Target, nitrogen regulatory protein P-II from Leptonema illini: MKKIEAYIRPFKLEELKKELLALGVSELRFFPVQEWSEVHVQEFYRGTVFEVDFVTRTVLMLLVEDEAVERVIRVIQNLCSTGSRQESGEGDGRVLVIPVEREVRL

Starting nanobody, numbered sequentially along the chain: EVQLVESGGGLVQAGGSLGLSCSASGLDVEMGLMGWYRQAPGKQREFVARIDILGKLEYADTVKGRFTISRDNAKNTVYLQMNSLKPEDTAVYYCSSRRSATAEYWGQGTLVTVSS

Co-folded model of the target and the binder:
Amino acid sequence: MKKIEAYIRPFKLEELKKELLALGVSELRFFPVQEWSEVHVQEFYRGTVFEVDFVTRTVLMLLVEDEAVERVIRVIQNLCSTGSRQESGEGDGRVLVIPVEREVRL
Amino acid sequence: EVQLVESGGGLVQAGGSLGLSCSASGLDVEMGLMGWYRQAPGKQREFVARIDILGKLEYADTVKGRFTISRDNAKNTVYLQMNSLKPEDTAVYYCSSRRSATAEYWGQGTLVTVSS
């Protein structure tokens, strides 16, 4: 059993949620995170460009059997990857595949 | 173009078994929510079984323990093994695929008749 943690752009959450549900995924967890780095990201606010040192992502989490990992990753990649990056250094995110030693339902 | 083609329907006596196949083209059965539905004459189409992208199986209560859905990704085919058939299982059986929130496909169906 694996845990998938998908770090995606926040505006992608609703589409990804809809698509996973349409494919039979009935349980998802998600939460916002801030990703700090030394590489500053340009932001646009009221006609002004300024730089920040963090990026807001949404983390989507689900548990899958090993056999389903690559299928779920393909869905996430197809929806959340643009195939290009801007010079700002902001990417589409990443997906972590984490082994789960044991799940205990309460 | 997506096509789903069912086969394996026919006449079988109560208590018998029958295997249905759904061959897919234009999509990968592995990447979709694949299902079987059935429609008896004069009735609404009803859910029978499905297999999702996680490999999770779901069955209608009326077929649990008797029917088994499976898929063969190499042959791009979904199966419905039907055991201990009853006259009330008589219906046209349809293969379905949901590929996305907005893309759902259906086959033309295969007739299963269970005689008493």

All structures and binding effects described here were predicted by computation, not measured experimentally.

## Candidate 1

E30S+S100Y replaced binder Glu30 in CDR1, which formed salt bridges with target Arg71 and Arg74, and Ser100 in CDR3, which grazed target Glu19, Ala22 and Leu23. In simulations of the complex, the variant bound far less favorably than the starting design, the initial baseline. No reliable binding geometry emerged. Loss of charge pairing was a plausible cause, although the two substitutions were not separated.

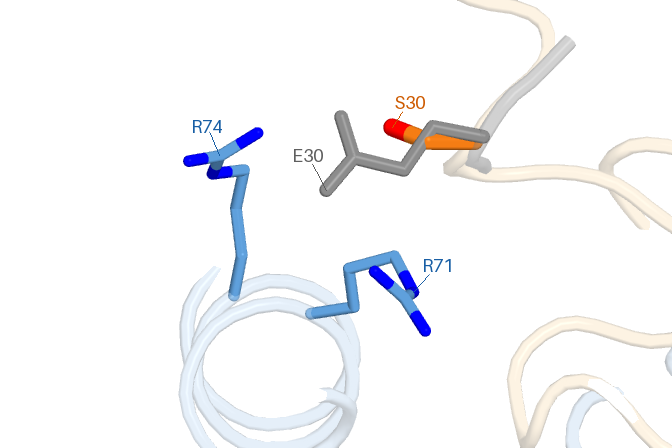
E30S beside target Arg71 and Arg74, with the old side chain in gray, the new one in orange and target residues in blue. Only one of the repeated predictions is pictured each time, with dashes for its possible hydrogen bonds; a bond that most other predictions lack is treated as absent in the text.

## Candidate 2

D52Y altered binder Asp52 in CDR2, which rested against Gly24 in a target loop. In short, predicted binding was far worse. The binder could not be placed with confidence, possibly because a tyrosine ring was too large to lie so near the target backbone.

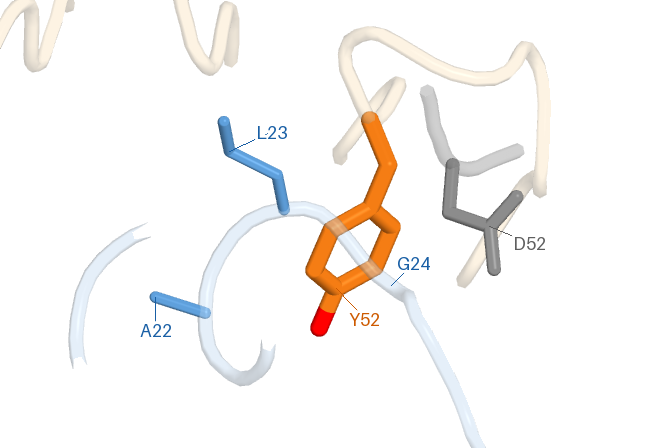
D52Y with target Ala22, Leu23 and Gly24.

## Candidate 3

G32H+R98Y changed binder Gly32, in marginal contact with target Leu23, and binder Arg98, which lay against target Ala22. The pair likely disfavored complex formation by a wide margin. The modelled orientation was uncertain, so crowding by histidine and loss of the flexible, charged arginine both remained possible explanations.

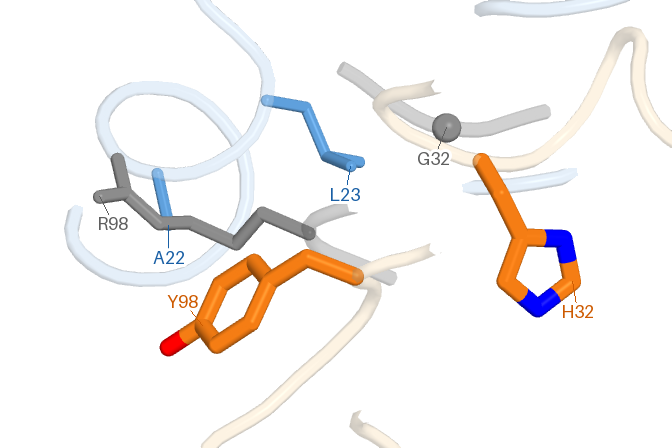
G32H+R98Y near target Ala22 and Leu23.

## Candidate 4

A101N replaced binder Ala101 in CDR3, whose backbone hydrogen-bonded to target Glu19. On this prediction, the substitution would make binding much weaker. No dependable interface was obtained. The larger, polar side chain may have disturbed the approach of the CDR3 backbone to the target helix.

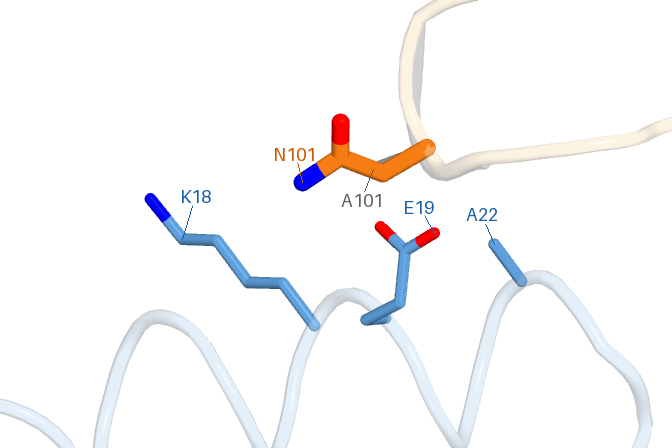
A101N with target Lys18, Glu19 and Ala22.

## Candidate 5

I53V+R98S shortened two binder side chains. Ile53 contacted target Leu23 and Arg71 and hydrogen-bonded to both through its backbone, while Arg98 met target Ala22. Once both substitutions were introduced, the predicted interaction weakened sharply. The complex had no well-defined arrangement, and reduced packing at either site could have contributed.

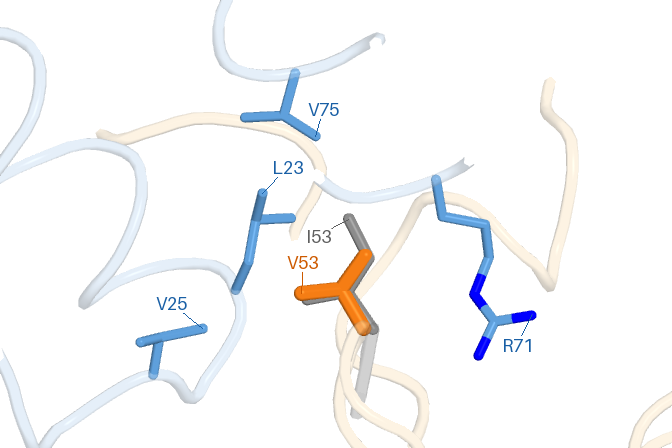
I53V among target Leu23, Val25, Arg71 and Val75.

## Candidate 6

S100K placed a long, positive side chain at binder Ser100, which lightly touched target Glu19, Ala22 and Leu23. The modelled variant bound far less favorably than the baseline. Although lysine could in principle pair with target Glu19, no trustworthy complex formed. Together with the earlier tyrosine variant, this suggested limited room at position 100.

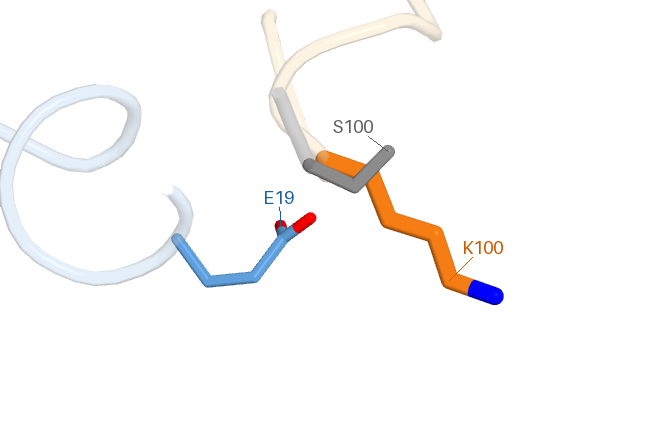
S100K beside target Glu19.

## Candidate 7

L54W+R98Y replaced binder Leu54 in CDR2, nestled against target Val25, Val64 and Ala68, and binder Arg98, next to target Ala22. Put briefly, the computed result was far worse. New contacts could not be assigned reliably. Tryptophan may have overfilled the hydrophobic patch, but its effect was confounded with that of R98Y.

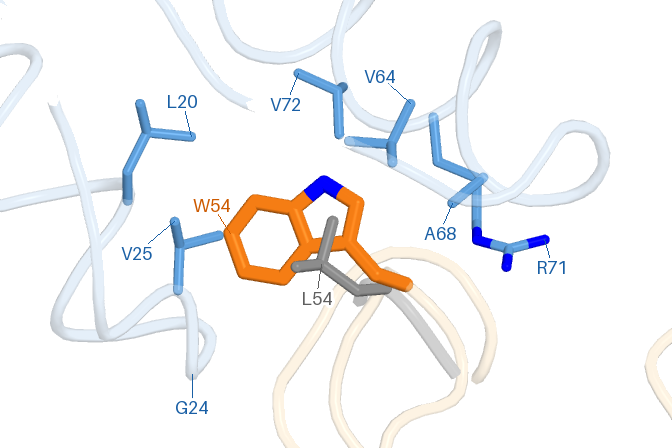
L54W laid onto the baseline pose, with target residues including Val25, Val64 and Ala68.

## Candidate 8

D52N exchanged the carboxylate of binder Asp52, adjacent to target Gly24, for an amide of similar size. The substitution likely favored complex formation, and this candidate became the baseline. Asn52 kept the contact and added a hydrogen bond to the Gly24 backbone, while binder Leu33 also came to touch Gly24. Unlike a charged aspartate, asparagine can donate a side-chain hydrogen bond, which probably suited this exposed stretch of backbone.

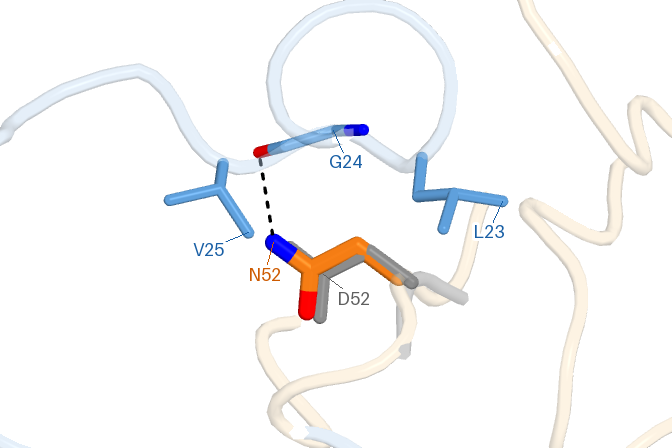
D52N with target Leu23, Gly24 and Val25.

## Candidate 9

R98Y alone was made on the Asn52 baseline, replacing the binder arginine that leaned on target Ala22. According to the prediction, it would make binding much weaker. The binder again lacked a credible placement, suggesting that a rigid, neutral ring was a poor substitute for arginine. This substitution might have sufficed to impair candidates 3 and 7, leaving the effects of G32H and L54W unresolved.

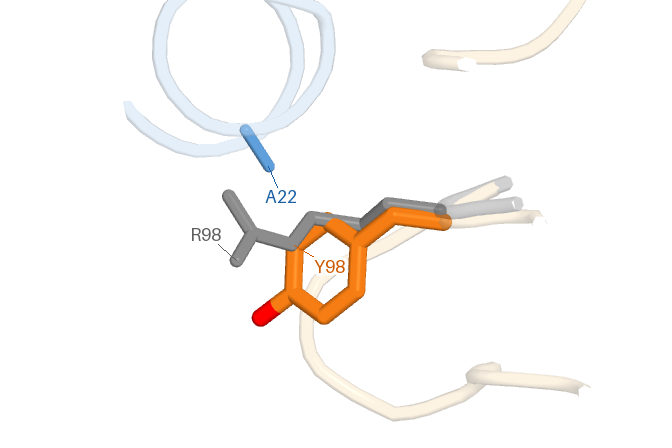
R98Y beside target Ala22.

## Candidate 10

D28L removed a negative charge at binder Asp28 in CDR1, which had no persistent target contact. With leucine introduced, the computed interaction remained essentially unaltered, and the baseline was retained. Leu28 likewise made no lasting contact, consistent with a position outside the interface.

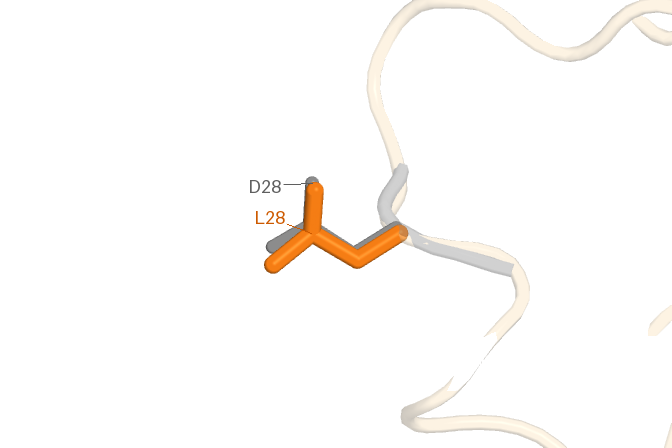
D28L, with no target residue near enough to be drawn.

## Candidate 11

N52A truncated binder Asn52, which touched target Gly24 and hydrogen-bonded to its backbone. In simulations, the variant bound far less favorably than the baseline. Ala52 still met Gly24 but lost the hydrogen bond. Simply lacking the aspartate's charge therefore seemed insufficient, and the results at this position pointed to a need for a compact hydrogen-bond donor.

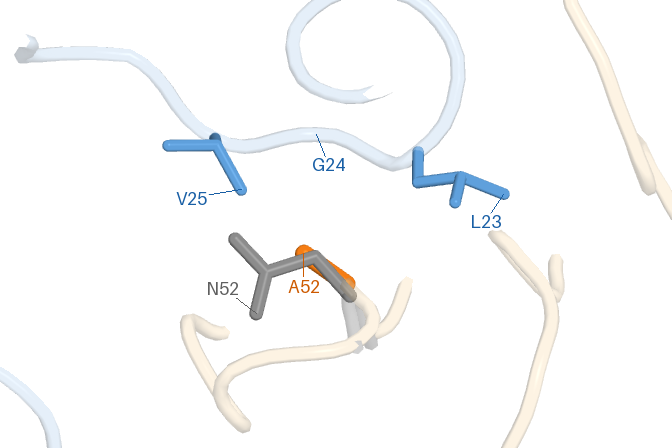
N52A with target Leu23, Gly24 and Val25.

## Candidate 12

L54V+A101P changed binder Leu54, then in contact with target Val25 and Val64, and binder Ala101, which touched target Lys18 and made a backbone hydrogen bond to Glu19. The predicted verdict was simple: far worse.

Val54 reached target Val64 and Ala68 but no longer Val25. Pro101 lay against target Lys18, Glu19 and Ala22 without the hydrogen bond, as expected of a residue lacking a backbone NH. Either loss could have outweighed the added contacts.

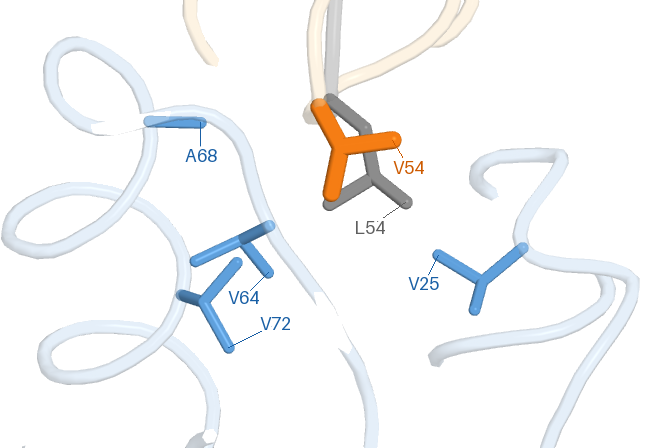
L54V among target Val25, Val64, Ala68 and Val72.

## Candidate 13

R99Y+A101M replaced binder Arg99, which skimmed target Leu23, and binder Ala101, the partner of target Lys18 and Glu19. The pair likely disfavored complex formation. Tyr99 only brushed target Glu19 and Leu23, while Met101 preserved both the Lys18 contact and the backbone hydrogen bond. The contacts did not explain the decline.

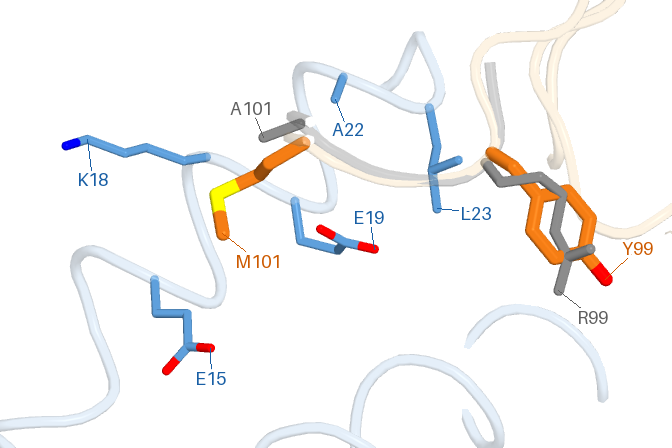
R99Y+A101M with target residues including Lys18, Glu19 and Leu23.

## Candidate 14

L33V shortened binder Leu33 in CDR1, which sat against target Leu23 and Gly24. On this prediction, binding would be about the same, and the substitution was not carried forward. Val33 retained Leu23 but lost Gly24, implying that the latter contact contributed little from this position.

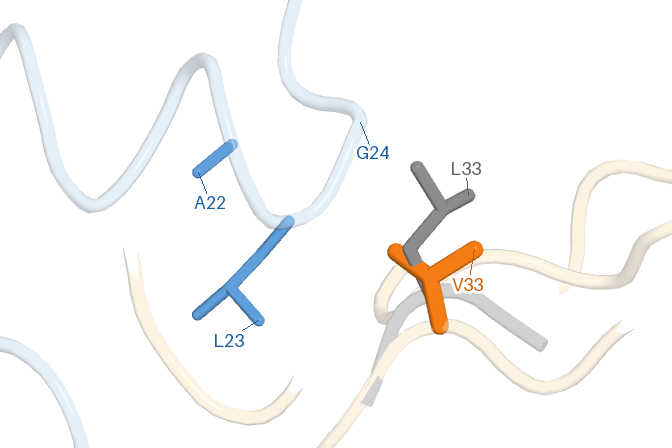
L33V near target Ala22, Leu23 and Gly24.

## Candidate 15

G32S+I53V altered binder Gly32, at the fringe of target Leu23, and binder Ile53, which engaged target Leu23 and Arg71 through packing and backbone hydrogen bonds. Once the pair was introduced, the modelled interaction weakened greatly. Both new residues kept the same contacts, which thus offered no explanation. Reduced loop flexibility without glycine, or a looser fit with valine, was conceivable.

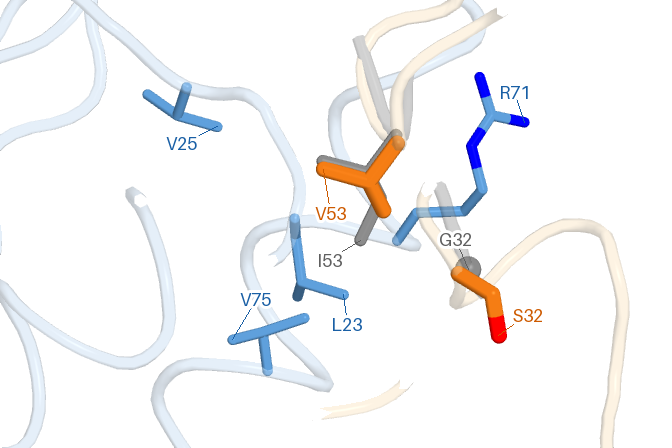
G32S+I53V with target Leu23, Val25, Arg71 and Val75.

## Candidate 16

M31F introduced a ring at binder Met31 in CDR1, which lay along target Arg71 and Arg74. In the simulated complex, binding was far less favorable than for the baseline. Phe31 touched both arginines, but neighboring binder Glu30 lost its salt bridge to Arg74. The rigid ring probably interfered with that charge pair.

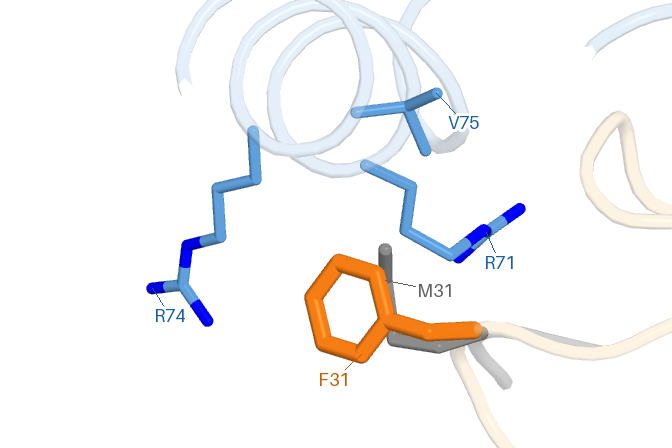
M31F beside target Arg71, Arg74 and Val75.

## Candidate 17

D28L+M34E changed binder Asp28 and Met34, two CDR1 residues with no stable target contact. In a word, predicted binding was better, and both substitutions entered the baseline.

Neither new residue engaged the target consistently, but the interface shifted. Binder Leu54 gained a contact with target Leu62 and a backbone-to-backbone hydrogen bond with Glu65. Binder Met31 traded its packing against target Arg71 and Arg74 for a backbone hydrogen bond to Arg71, while binder Ile53 lost its own bond to that arginine. Because D28L alone had been neutral, M34E was the likely driver, by itself or together with Leu28, perhaps through repositioning of the binding loops.

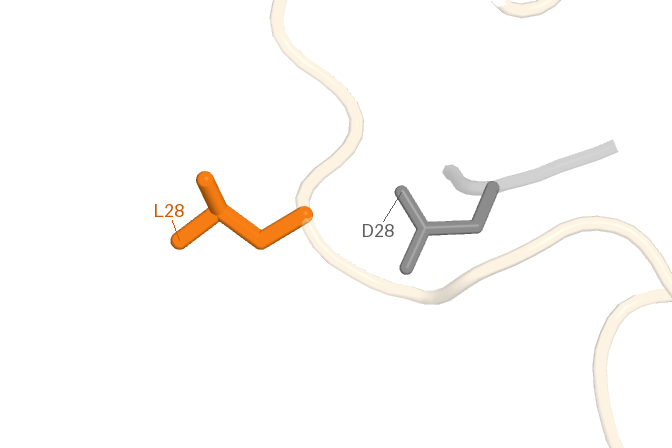
D28L, with the previous binder laid onto the new pose and no target residue near enough to be drawn.

## Candidate 18

L54Y replaced binder Leu54, which now contacted target Val25, Leu62 and Val64 and shared a backbone hydrogen bond with Glu65. The substitution likely disfavored complex formation strongly and was not retained. No convincing binding mode was found. Tyrosine was presumably too bulky or too polar for this aliphatic patch.

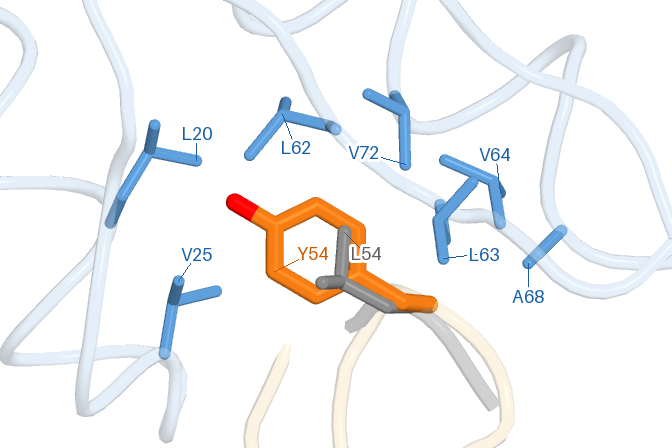
L54Y laid onto the baseline pose, with target residues including Val25, Leu62 and Val64.

## Final design and target preferences

The best design was candidate 17, which carried D28L+M34E+D52N. It was predicted to bind far more favorably than the starting nanobody, and its interface was modelled with confidence.

Final sequence: EVQLVESGGGLVQAGGSLGLSCSASGLLVEMGLEGWYRQAPGKQREFVARINILGKLEYADTVKGRFTISRDNAKNTVYLQMNSLKPEDTAVYYCSSRRSATAEYWGQGTLVTVSS

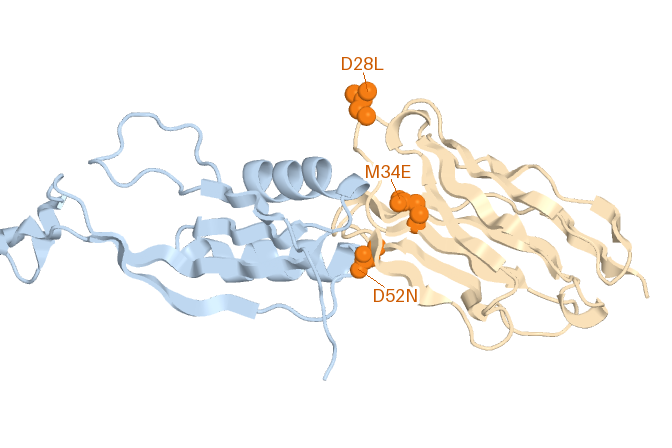
The whole final complex, with the target in pale blue, the binder in pale orange and side chains that differ from the start as orange spheres.

The predictions favored a binder whose CDR2 closely matched target Leu23, Gly24 and Val25. At binder position 52, the preference was for a compact amide that could hydrogen-bond to the Gly24 backbone, with asparagine outperforming aspartate, alanine and tyrosine. Binder Ile53 and Leu54 supplied aliphatic packing, together with backbone hydrogen bonds to target Leu23 and Glu65, respectively. Tyrosine at 54 was disfavored. Variants with valine at either position or tryptophan at 54 also fared poorly, although each carried a second substitution.

In CDR1, the favored arrangement kept an acidic Glu30 paired with target Arg74, flexible methionine rather than phenylalanine at 31, and leucine or valine at 33 against target Leu23. Position 28 accepted aspartate or leucine, and glutamate at 34 appeared to help indirectly. In CDR3, the predictions favored keeping Arg98 against target Ala22 and small residues at 100 and 101, with the backbone NH of 101 free to bond to target Glu19. Overall, they argued against adding aromatic bulk at the interface or giving up its side-chain hydrogen bond to target Gly24 and its salt bridge to target Arg74.